Designing a minibinder against a DUF2513 domain-containing protein

This site, on a DUF2513 domain-containing protein from a Gammaproteobacteria bacterium, mixes aromatic and aliphatic side chains with charged groups and exposed backbone. Covering nonpolar surface releases water favorably, but any polar group buried along the way needs a new partner. A helical minibinder of 83 residues has to balance these demands while holding its own fold.

Target sequence: MKRTKRPPLMGEALRITKTIFDAFVEVSDEGATAVLPGDLVQHMREQNDPLGIWKIIGELNTLHELGLIRFDEESATWHLVAKSWDPTWSAQSN

Starting binder: GKEKFIRLLKRIAKKLKGKEDLIKSLYNEAKNTESLDEFKEVFDRHAEDNPNLYAILGYALSKTDDKDIKIAIMEFVLSELSQ

Computed backbone of the complex, before any changes:
Amino acid sequence: MKRTKRPPLMGEALRITKTIFDAFVEVSDEGATAVLPGDLVQHMREQNDPLGIWKIIGELNTLHELGLIRFDEESATWHLVAKSWDPTWSAQSN
Amino acid sequence: GKEKFIRLLKRIAKKLKGKEDLIKSLYNEAKNTESLDEFKEVFDRHAEDNPNLYAILGYALSKTDDKDIKIAIMEFVLSELSQ
């Protein structure tokens, strides 16, 4: 029996979240380096898709709750946990 | 929980050492806002030219949707900076 799982469909609101995840992967050099939220602000400005710092922080918190990134409290920096977008997290809601 | 969050706030204050006037300026304007949307616009304006300086504080502030609690967090951080 093959073990295949389809990620659940996410709403349109997650398009921006995926955009920020992709930017996070690029800015972190695929997880090799820690990320500061301002690095993402500057990255989005360079992509001509600027977002304010509050939106970036909100997206980072969303990615954290999805388990895709983690916050290191001691250094106050963000780190990549998952290298690929996989929206299976919605099955864990209780 | 609460102990972990307080430890985070103290670490944030240490990272903001030397920038007290900037944080106080943000606080004084932010405490006079009438809504969360206005608070966010004030914060964004202060952070525009130095987003990483403010982002650490913004992370802590993002843990609540209550503007009064956000203001209390800023007051705690400023109190830590003055010690």
């Amino acid at each position: 029996m093959k073990r295949t799982k389809r990620p659940p469909l996410m709403g349109e609101a997650l398009r921006i979240t995926k955009t920020i995840f992709d930017a996070f992967v690029e800015v972190s050099d695929e997880g090799a380096t820690a990320v500061l939220p301002g690095d993402l602000v500057q990255h989005m400005r360079e992509q001509n898709d600027p977002l304010g710092i509050w939106k970036i922080i909100g997206e980072l918190n969303t990615l954290h709750e999805l388990g895709l990134i983690r916050f290191d409290e001691e250094s106050a920096t963000w780190h990549l946990v998952a290298k690929s977008w996989d929206p299976t997290w919605s099955a864990q809601s209780n | 929980g609460k102990e972990k969050f307080i430890r985070l706030l103290k670490r944030i204050a240490k990272k903001l050492k030397g920038k007290e006037d900037l944080i106080k300026s943000l606080y004084n304007e932010a405490k006079n806002t009438e809504s969360l949307d206005e608070f966010k616009e004030v914060f964004d304006r202060h952070a525009e030219d130095n987003p990483n300086l403010y982002a650490i504080l913004g992370y802590a502030l993002s843990k609540t949707d209550d503007k009064d609690i956000k203001i209390a967090i800023m007051e705690f951080v400023l109190s830590e900076l003055s010690q």

All structures and effects described here are computational predictions, untested by experiment. Each candidate carries a swap in the binder and is compared with the parent sequence, the best design up to that point.

1. Problem: What does L53A, in binder helix 4, do to the starting design? Solution: The swap is expected to hurt. Binder L53 has no consistent contact with the target, yet the alanine candidate cannot be placed with confidence. The leucine may support the binder's own fold, though the contacts do not settle this.

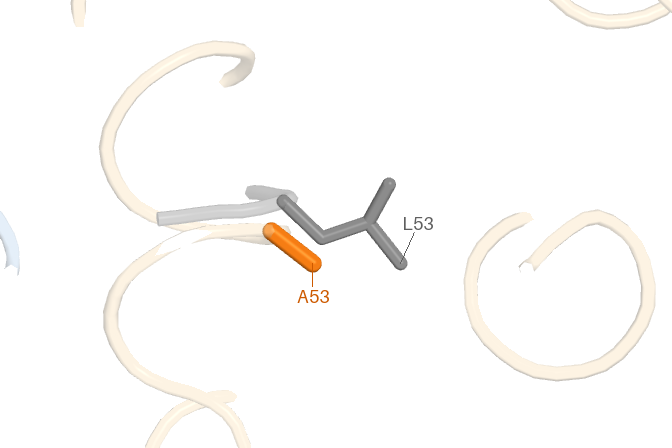
Binder swap L53A, with no target residue near enough to draw; close-ups show the old side chain in gray, the new one in orange and target residues in blue. In every panel, a dashed line is a polar contact in that particular model; only those that persist from model to model count as bonds in the text.

2. Problem: How does D44V, in helix 3, fare? Solution: It is predicted to be highly damaging. Binder D44 hydrogen-bonds to the backbone of target W54, and with valine no reliable binding arrangement emerges. A nonpolar side chain cannot make that bond, which probably leaves a target backbone group without a partner.

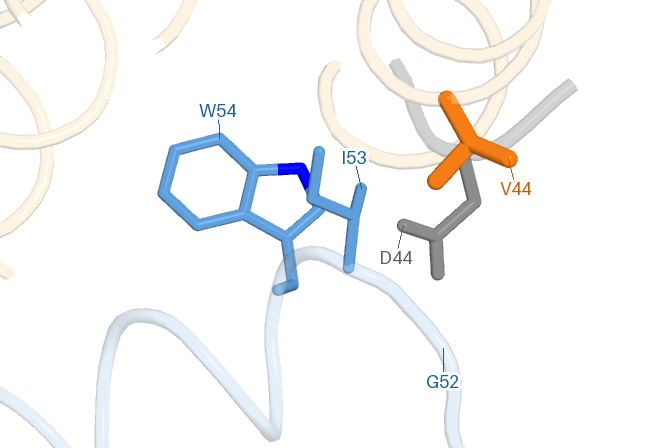
Binder swap D44V beside target G52, I53 and W54.

3. Problem: What follows from reversing a charge in helix 4 with K63E? Solution: The swap is expected to reduce affinity sharply. Binder K63 only grazes target N61, but the candidate's position on the target becomes uncertain. So faint a contact does not explain the result; less favorable electrostatics is one possibility.

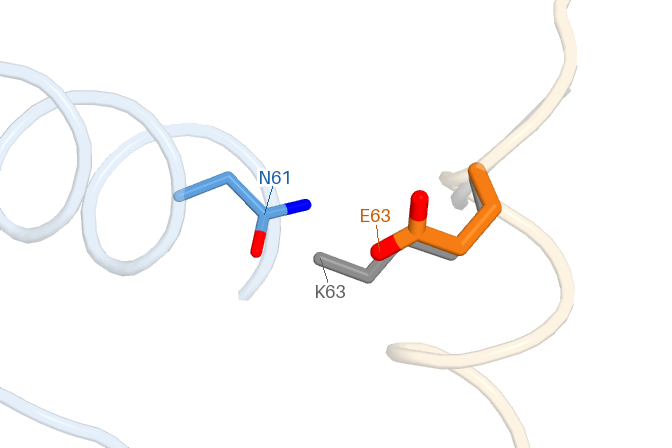
Binder swap K63E near target N61, with the candidate laid onto the parent's pose.

4. Problem: What is the effect of N52H, in helix 4? Solution: This swap is predicted to impair binding. Binder N52 rests against target L36 and G38, and hydrogen-bonds to D39 and the G38 backbone. The histidine candidate has no dependable pose. Its ring can form hydrogen bonds too, but probably lacks the size and geometry that this spot requires.

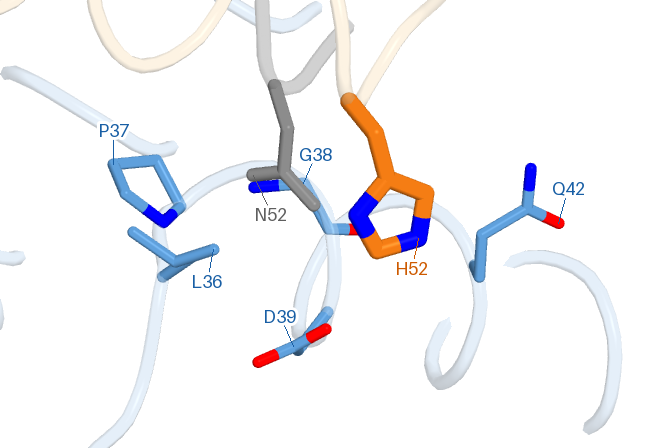
Binder swap N52H among target L36, P37, G38, D39 and Q42.

5. Problem: How does N52P compare with the parent sequence? Solution: It is predicted to be strongly deleterious. Again the binder cannot be confidently placed. Proline has no side-chain amide to bond with target G38 or D39, and it also restricts the binder's backbone. Both replacements suggest that a compact polar group suits this position.

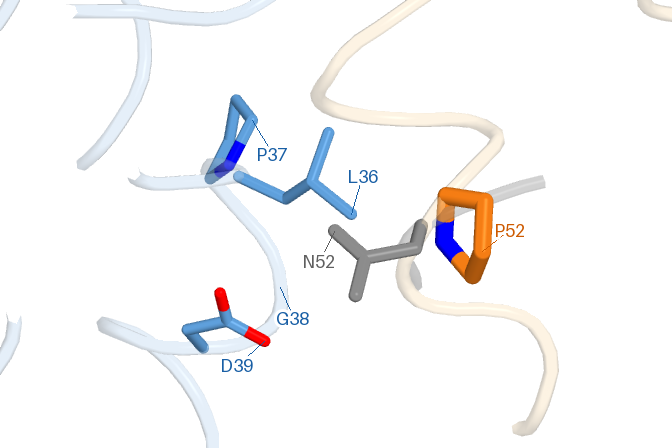
Binder swap N52P near target L36, P37, G38 and D39, with the candidate laid onto the parent's pose.

6. Problem: What does E48L, in helix 3, do? Solution: It is expected to help, and the candidate becomes the parent sequence. Binder E48 has a backbone-mediated hydrogen bond with target R45, whereas leucine makes no lasting contact. Elsewhere, binder A47 and P51 now pack against target I53, and binder K15 bonds to the backbone of target E74. Binder P51 leaves target V41, while binder N52 loses its packing on target G38 and its bond to D39. The benefit may therefore come from a shift in seating that covers target I53 better.

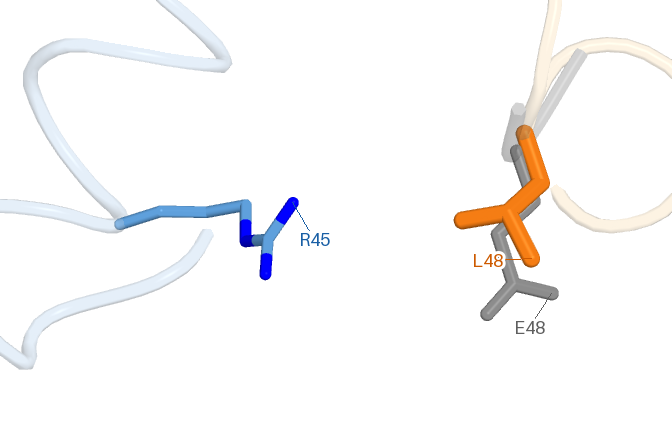
Binder swap E48L near target R45.

7. Problem: How does F43L, in helix 3, affect the new parent sequence? Solution: The swap is expected to hurt badly. Binder F43 spans target I53 and W54, but leucine reaches only W54. Binder F39 also loses target W54 and binder P51 loses target I53, despite new packing by binder R11 and K15 on target E74 and S75, respectively. Leucine seems too small to fill the space the ring occupies.

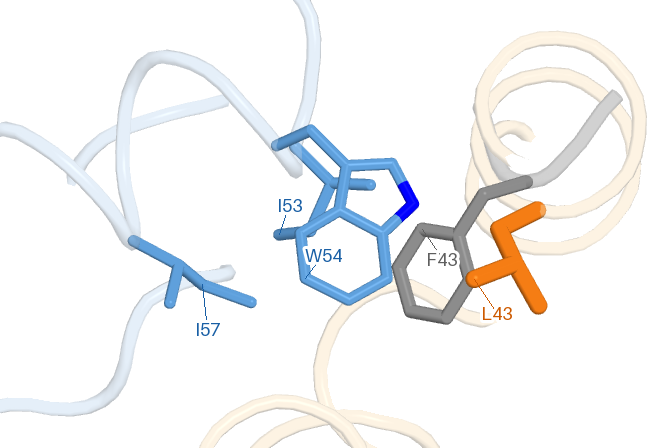
Binder swap F43L with target I53, W54 and I57.

8. Problem: What happens with K70M, in helix 5? Solution: It is expected to reduce affinity. Lysine and methionine both lie against target W54, and binder K15 adds a contact with target S75, so the contacts offer no clear cause. A positive charge can interact favorably with a tryptophan ring, which may be what methionine lacks.

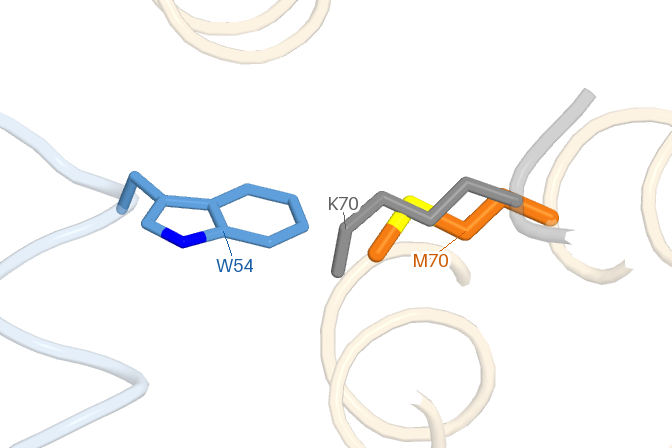
Binder swap K70M beside target W54.

9. Problem: What is the result of R11F, in helix 1? Solution: The swap is predicted to impair binding severely. Binder R11 forms a salt bridge with target E73, while phenylalanine finds no stable contact. Binder L8 also leaves target E73 and binder K15 loses its bond to the target E74 backbone, although binder P51 regains target V41. An uncharged ring appears to be a poor partner for this acidic loop.

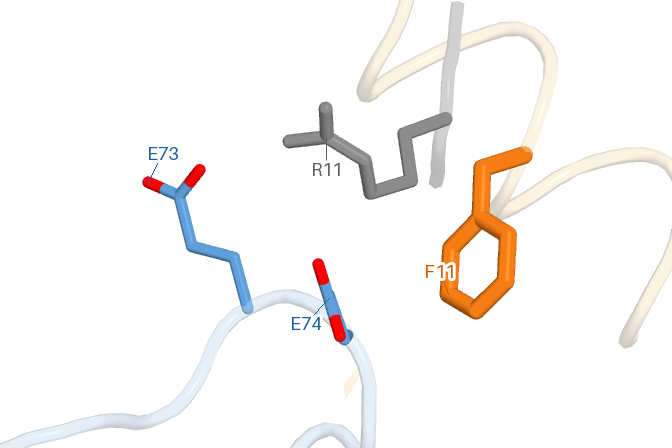
Binder swap R11F near target E73 and E74.

10. Problem: What does adding a hydroxyl through F43Y do? Solution: It is predicted to be very damaging. Like leucine, tyrosine keeps target W54 but loses I53. Binder P51 moves from target I53 to V41, binder K70 leaves target W54, and binder R11 picks up target E74. Aromatic character alone is evidently insufficient: the site seems to favor phenylalanine's particular shape and nonpolar tip.

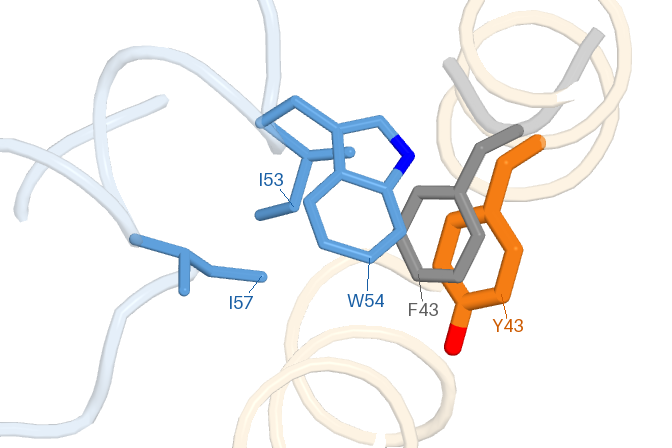
Binder swap F43Y with target I53, W54 and I57.

11. Problem: How does F39R, in helix 3, turn out? Solution: A large loss of affinity is expected. Binder F39 packs against target W54, and the arginine candidate yields no trustworthy pose. Exchanging a nonpolar ring for a flexible, charged chain may disturb both the cover over the tryptophan and the binder's own packing.

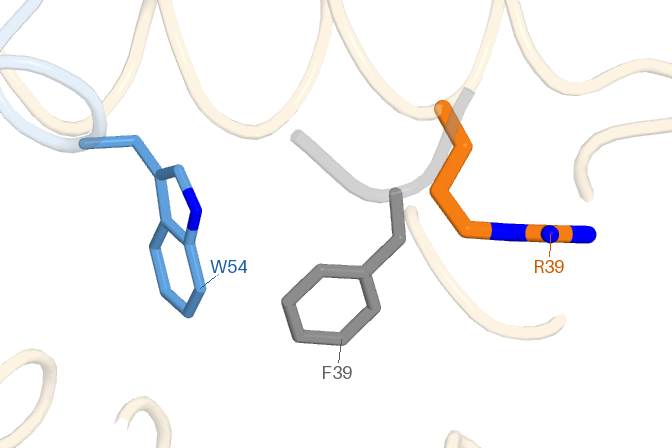
Binder swap F39R near target W54, with the candidate laid onto the parent's pose.

12. Problem: What comes of P51A, in helix 4? Solution: The swap is predicted to be strongly deleterious. Binder P51 sits against target G38 and I53, whereas alanine touches V41 instead. Binder D44 also loses its packing on target G52, and binder K70 on target W54. The rigid proline ring probably fills this spot and helps set the angle of the surrounding helices.

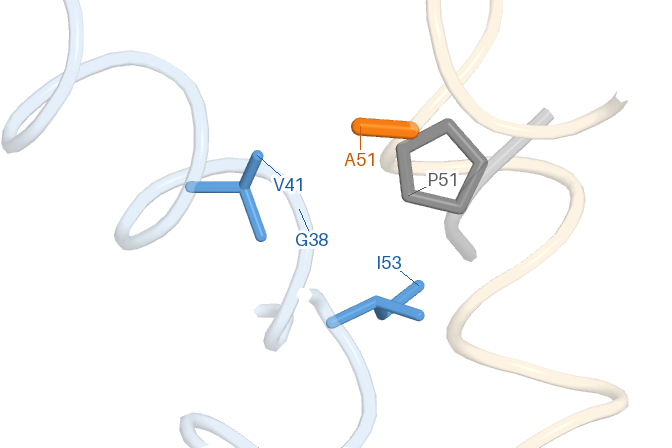
Binder swap P51A among target G38, V41 and I53.

13. Problem: What does I12T, in helix 1, do? Solution: It is predicted to improve binding greatly, and this candidate becomes the parent sequence. Neither isoleucine nor threonine holds a contact with the target. Nearby, binder K15 moves its hydrogen bond from the backbone of target E74 to that of E73, and binder L8 leaves target E73. The smaller, more polar residue may let helix 1 settle differently, but these modest changes do not account for the size of the effect.

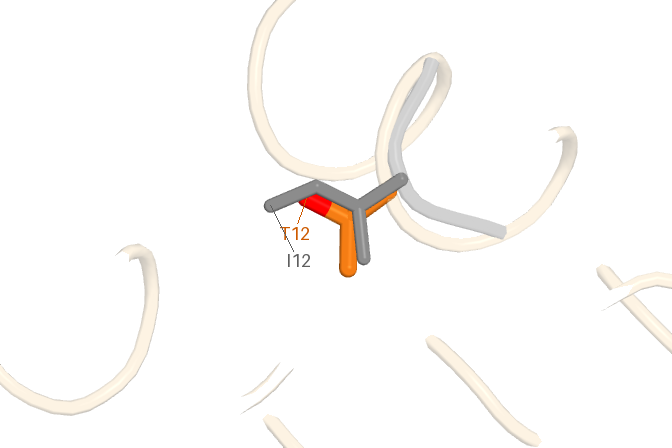
Binder swap I12T, with the isoleucine version laid onto the threonine version's pose and no target residue near enough to draw.

14. Problem: How does the longer acid of D44E fare? Solution: The swap is expected to hurt. Binder D44 now packs on target G52 and bonds to the backbones of both I53 and W54. Glutamate touches all of these but keeps only the bond to I53. Binder K40 gains a backbone-mediated bond with target W54, yet binder F39 and K70 lose their packing there and binder P51 loses target I53. Together with valine's result, this suggests that both the carboxylate and its short reach matter.

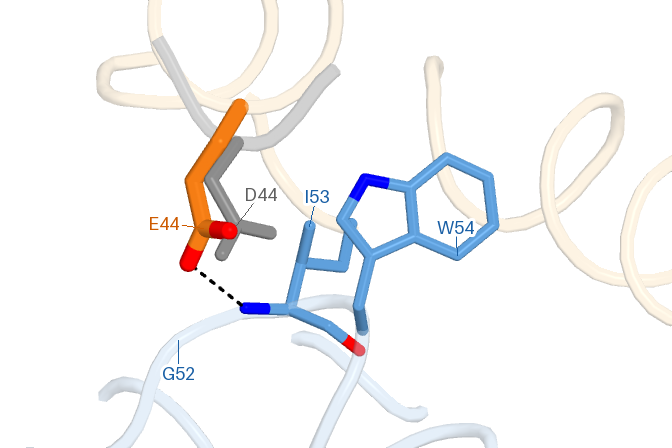
Binder swap D44E beside target G52, I53 and W54.

15. Problem: What is the effect of A55G, in helix 4? Solution: It is expected to reduce affinity substantially. The methyl group of binder A55 nestles among target P37, I53 and I57, which glycine hardly reaches. Binder P51 slides from target I53 to V41, and binder N52 gains contacts with target G38 and D39. Binder K15 loses its bond to target E73, and binder D44 its packing on target G52. Glycine probably leaves a cavity, and may also loosen the helix.

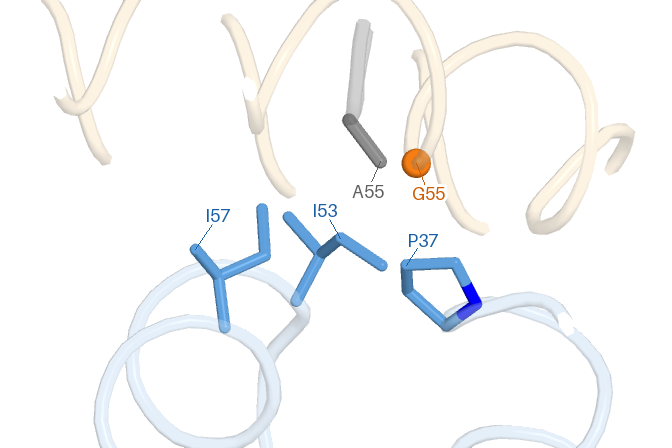
Binder swap A55G among target P37, I53 and I57.

16. Problem: What does F43L do now that the parent sequence carries I12T? Solution: It is again predicted to be highly damaging. Leucine retains target W54 and gives up I53, binder P51 also loses target I53, and binder K15 loses its bond to the target E73 backbone. The repeat supports the inference that the phenyl ring's span is needed here.

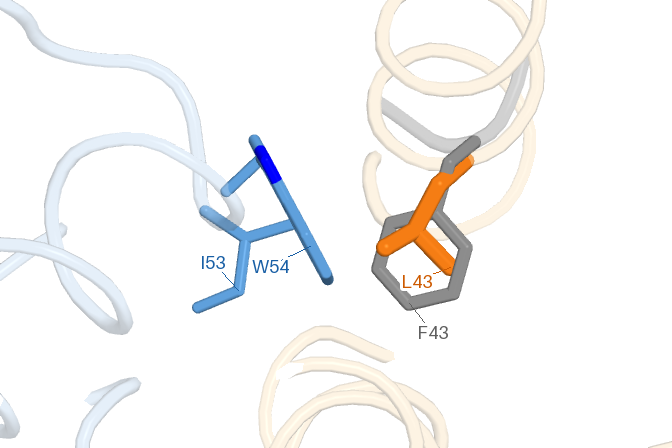
Binder swap F43L with target I53 and W54.

17. Problem: How does R11F fare next to binder T12? Solution: The swap is predicted to impair binding, though less drastically than before. In this parent sequence, binder R11 merely brushes target E73 and E74. Phenylalanine packs against both, but binder K15 loses its bond to the target E73 backbone. Both R11F candidates cost K15 its hydrogen bond, suggesting that the ring disturbs the polar pairing with this loop.

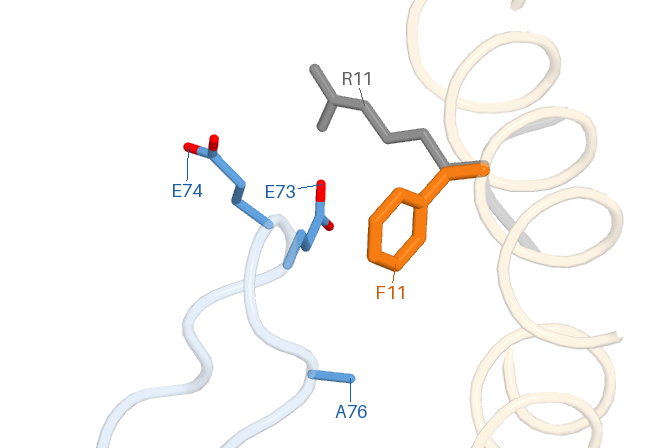
Binder swap R11F near target E73, E74 and A76.

18. Problem: What does removing a hydroxyl through Y54F, in helix 4, do? Solution: It is predicted to be neutral, and the parent sequence stays as it is. Neither ring at binder position 54 makes sustained contact with the target, so the hydroxyl appears dispensable. Binder P51 loses its packing on target I53, which cautions against blaming earlier losses on that contact alone.

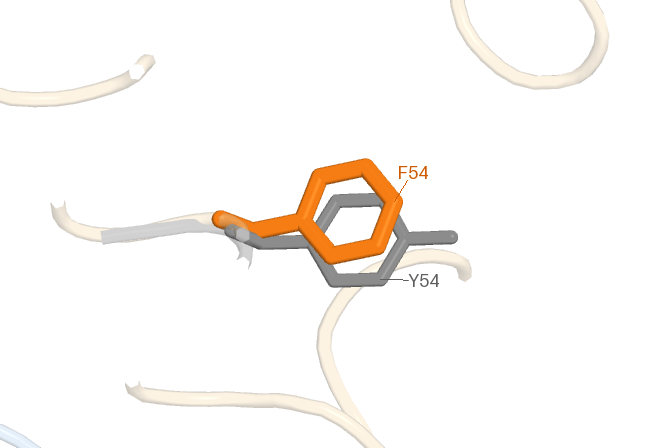
Binder swap Y54F, with no target residue near enough to draw.

The best design overall is E48L/I12T. It is predicted to bind far better than the starting binder, and its interface is modelled with confidence.

Final binder: GKEKFIRLLKRTAKKLKGKEDLIKSLYNEAKNTESLDEFKEVFDRHALDNPNLYAILGYALSKTDDKDIKIAIMEFVLSELSQ

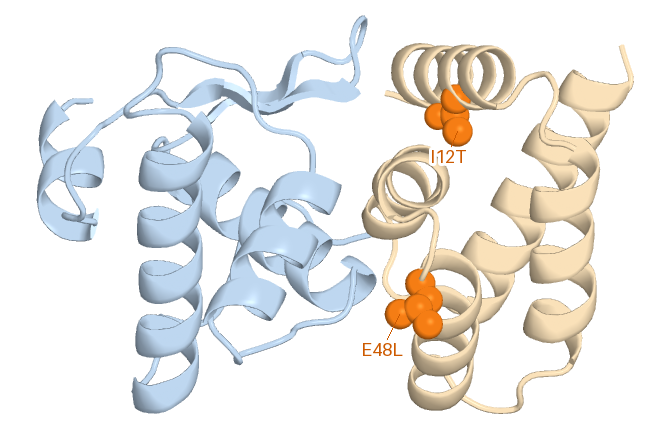
The whole final complex, with the target in pale blue, the binder in pale orange and the side chains changed by E48L/I12T as orange spheres.

The predictions favor a binder built around target I53 and W54. Binder F43 spans both, F39 and K70 flank the tryptophan, and P51 and A55 cover the isoleucine. These positions favor phenylalanine at 39 and 43, lysine at 70, a rigid proline at 51 and a methyl group at 55. Binder K40 and L61 also touch target W54, A47 touches target I53, Y59 lies on target F71 and W78, and S62 bonds to target N61, although none of these binder positions is varied here.

The target's exposed backbone calls for precisely placed polar partners: a short aspartate at binder 44 for target I53 and W54, asparagine at binder 52 for target G38, and binder K15 for target E73, with arginine preferred to phenylalanine at binder 11. Away from direct contact, the predictions favor threonine at binder 12 and leucine at 48 and 53, and accept either tyrosine or phenylalanine at 54. They disfavor shrinking the packing residues, adding a hydroxyl at binder 43, lengthening the acid at 44, reversing the charge at 63, and placing nonpolar side chains where the target offers hydrogen bonds or acidic groups.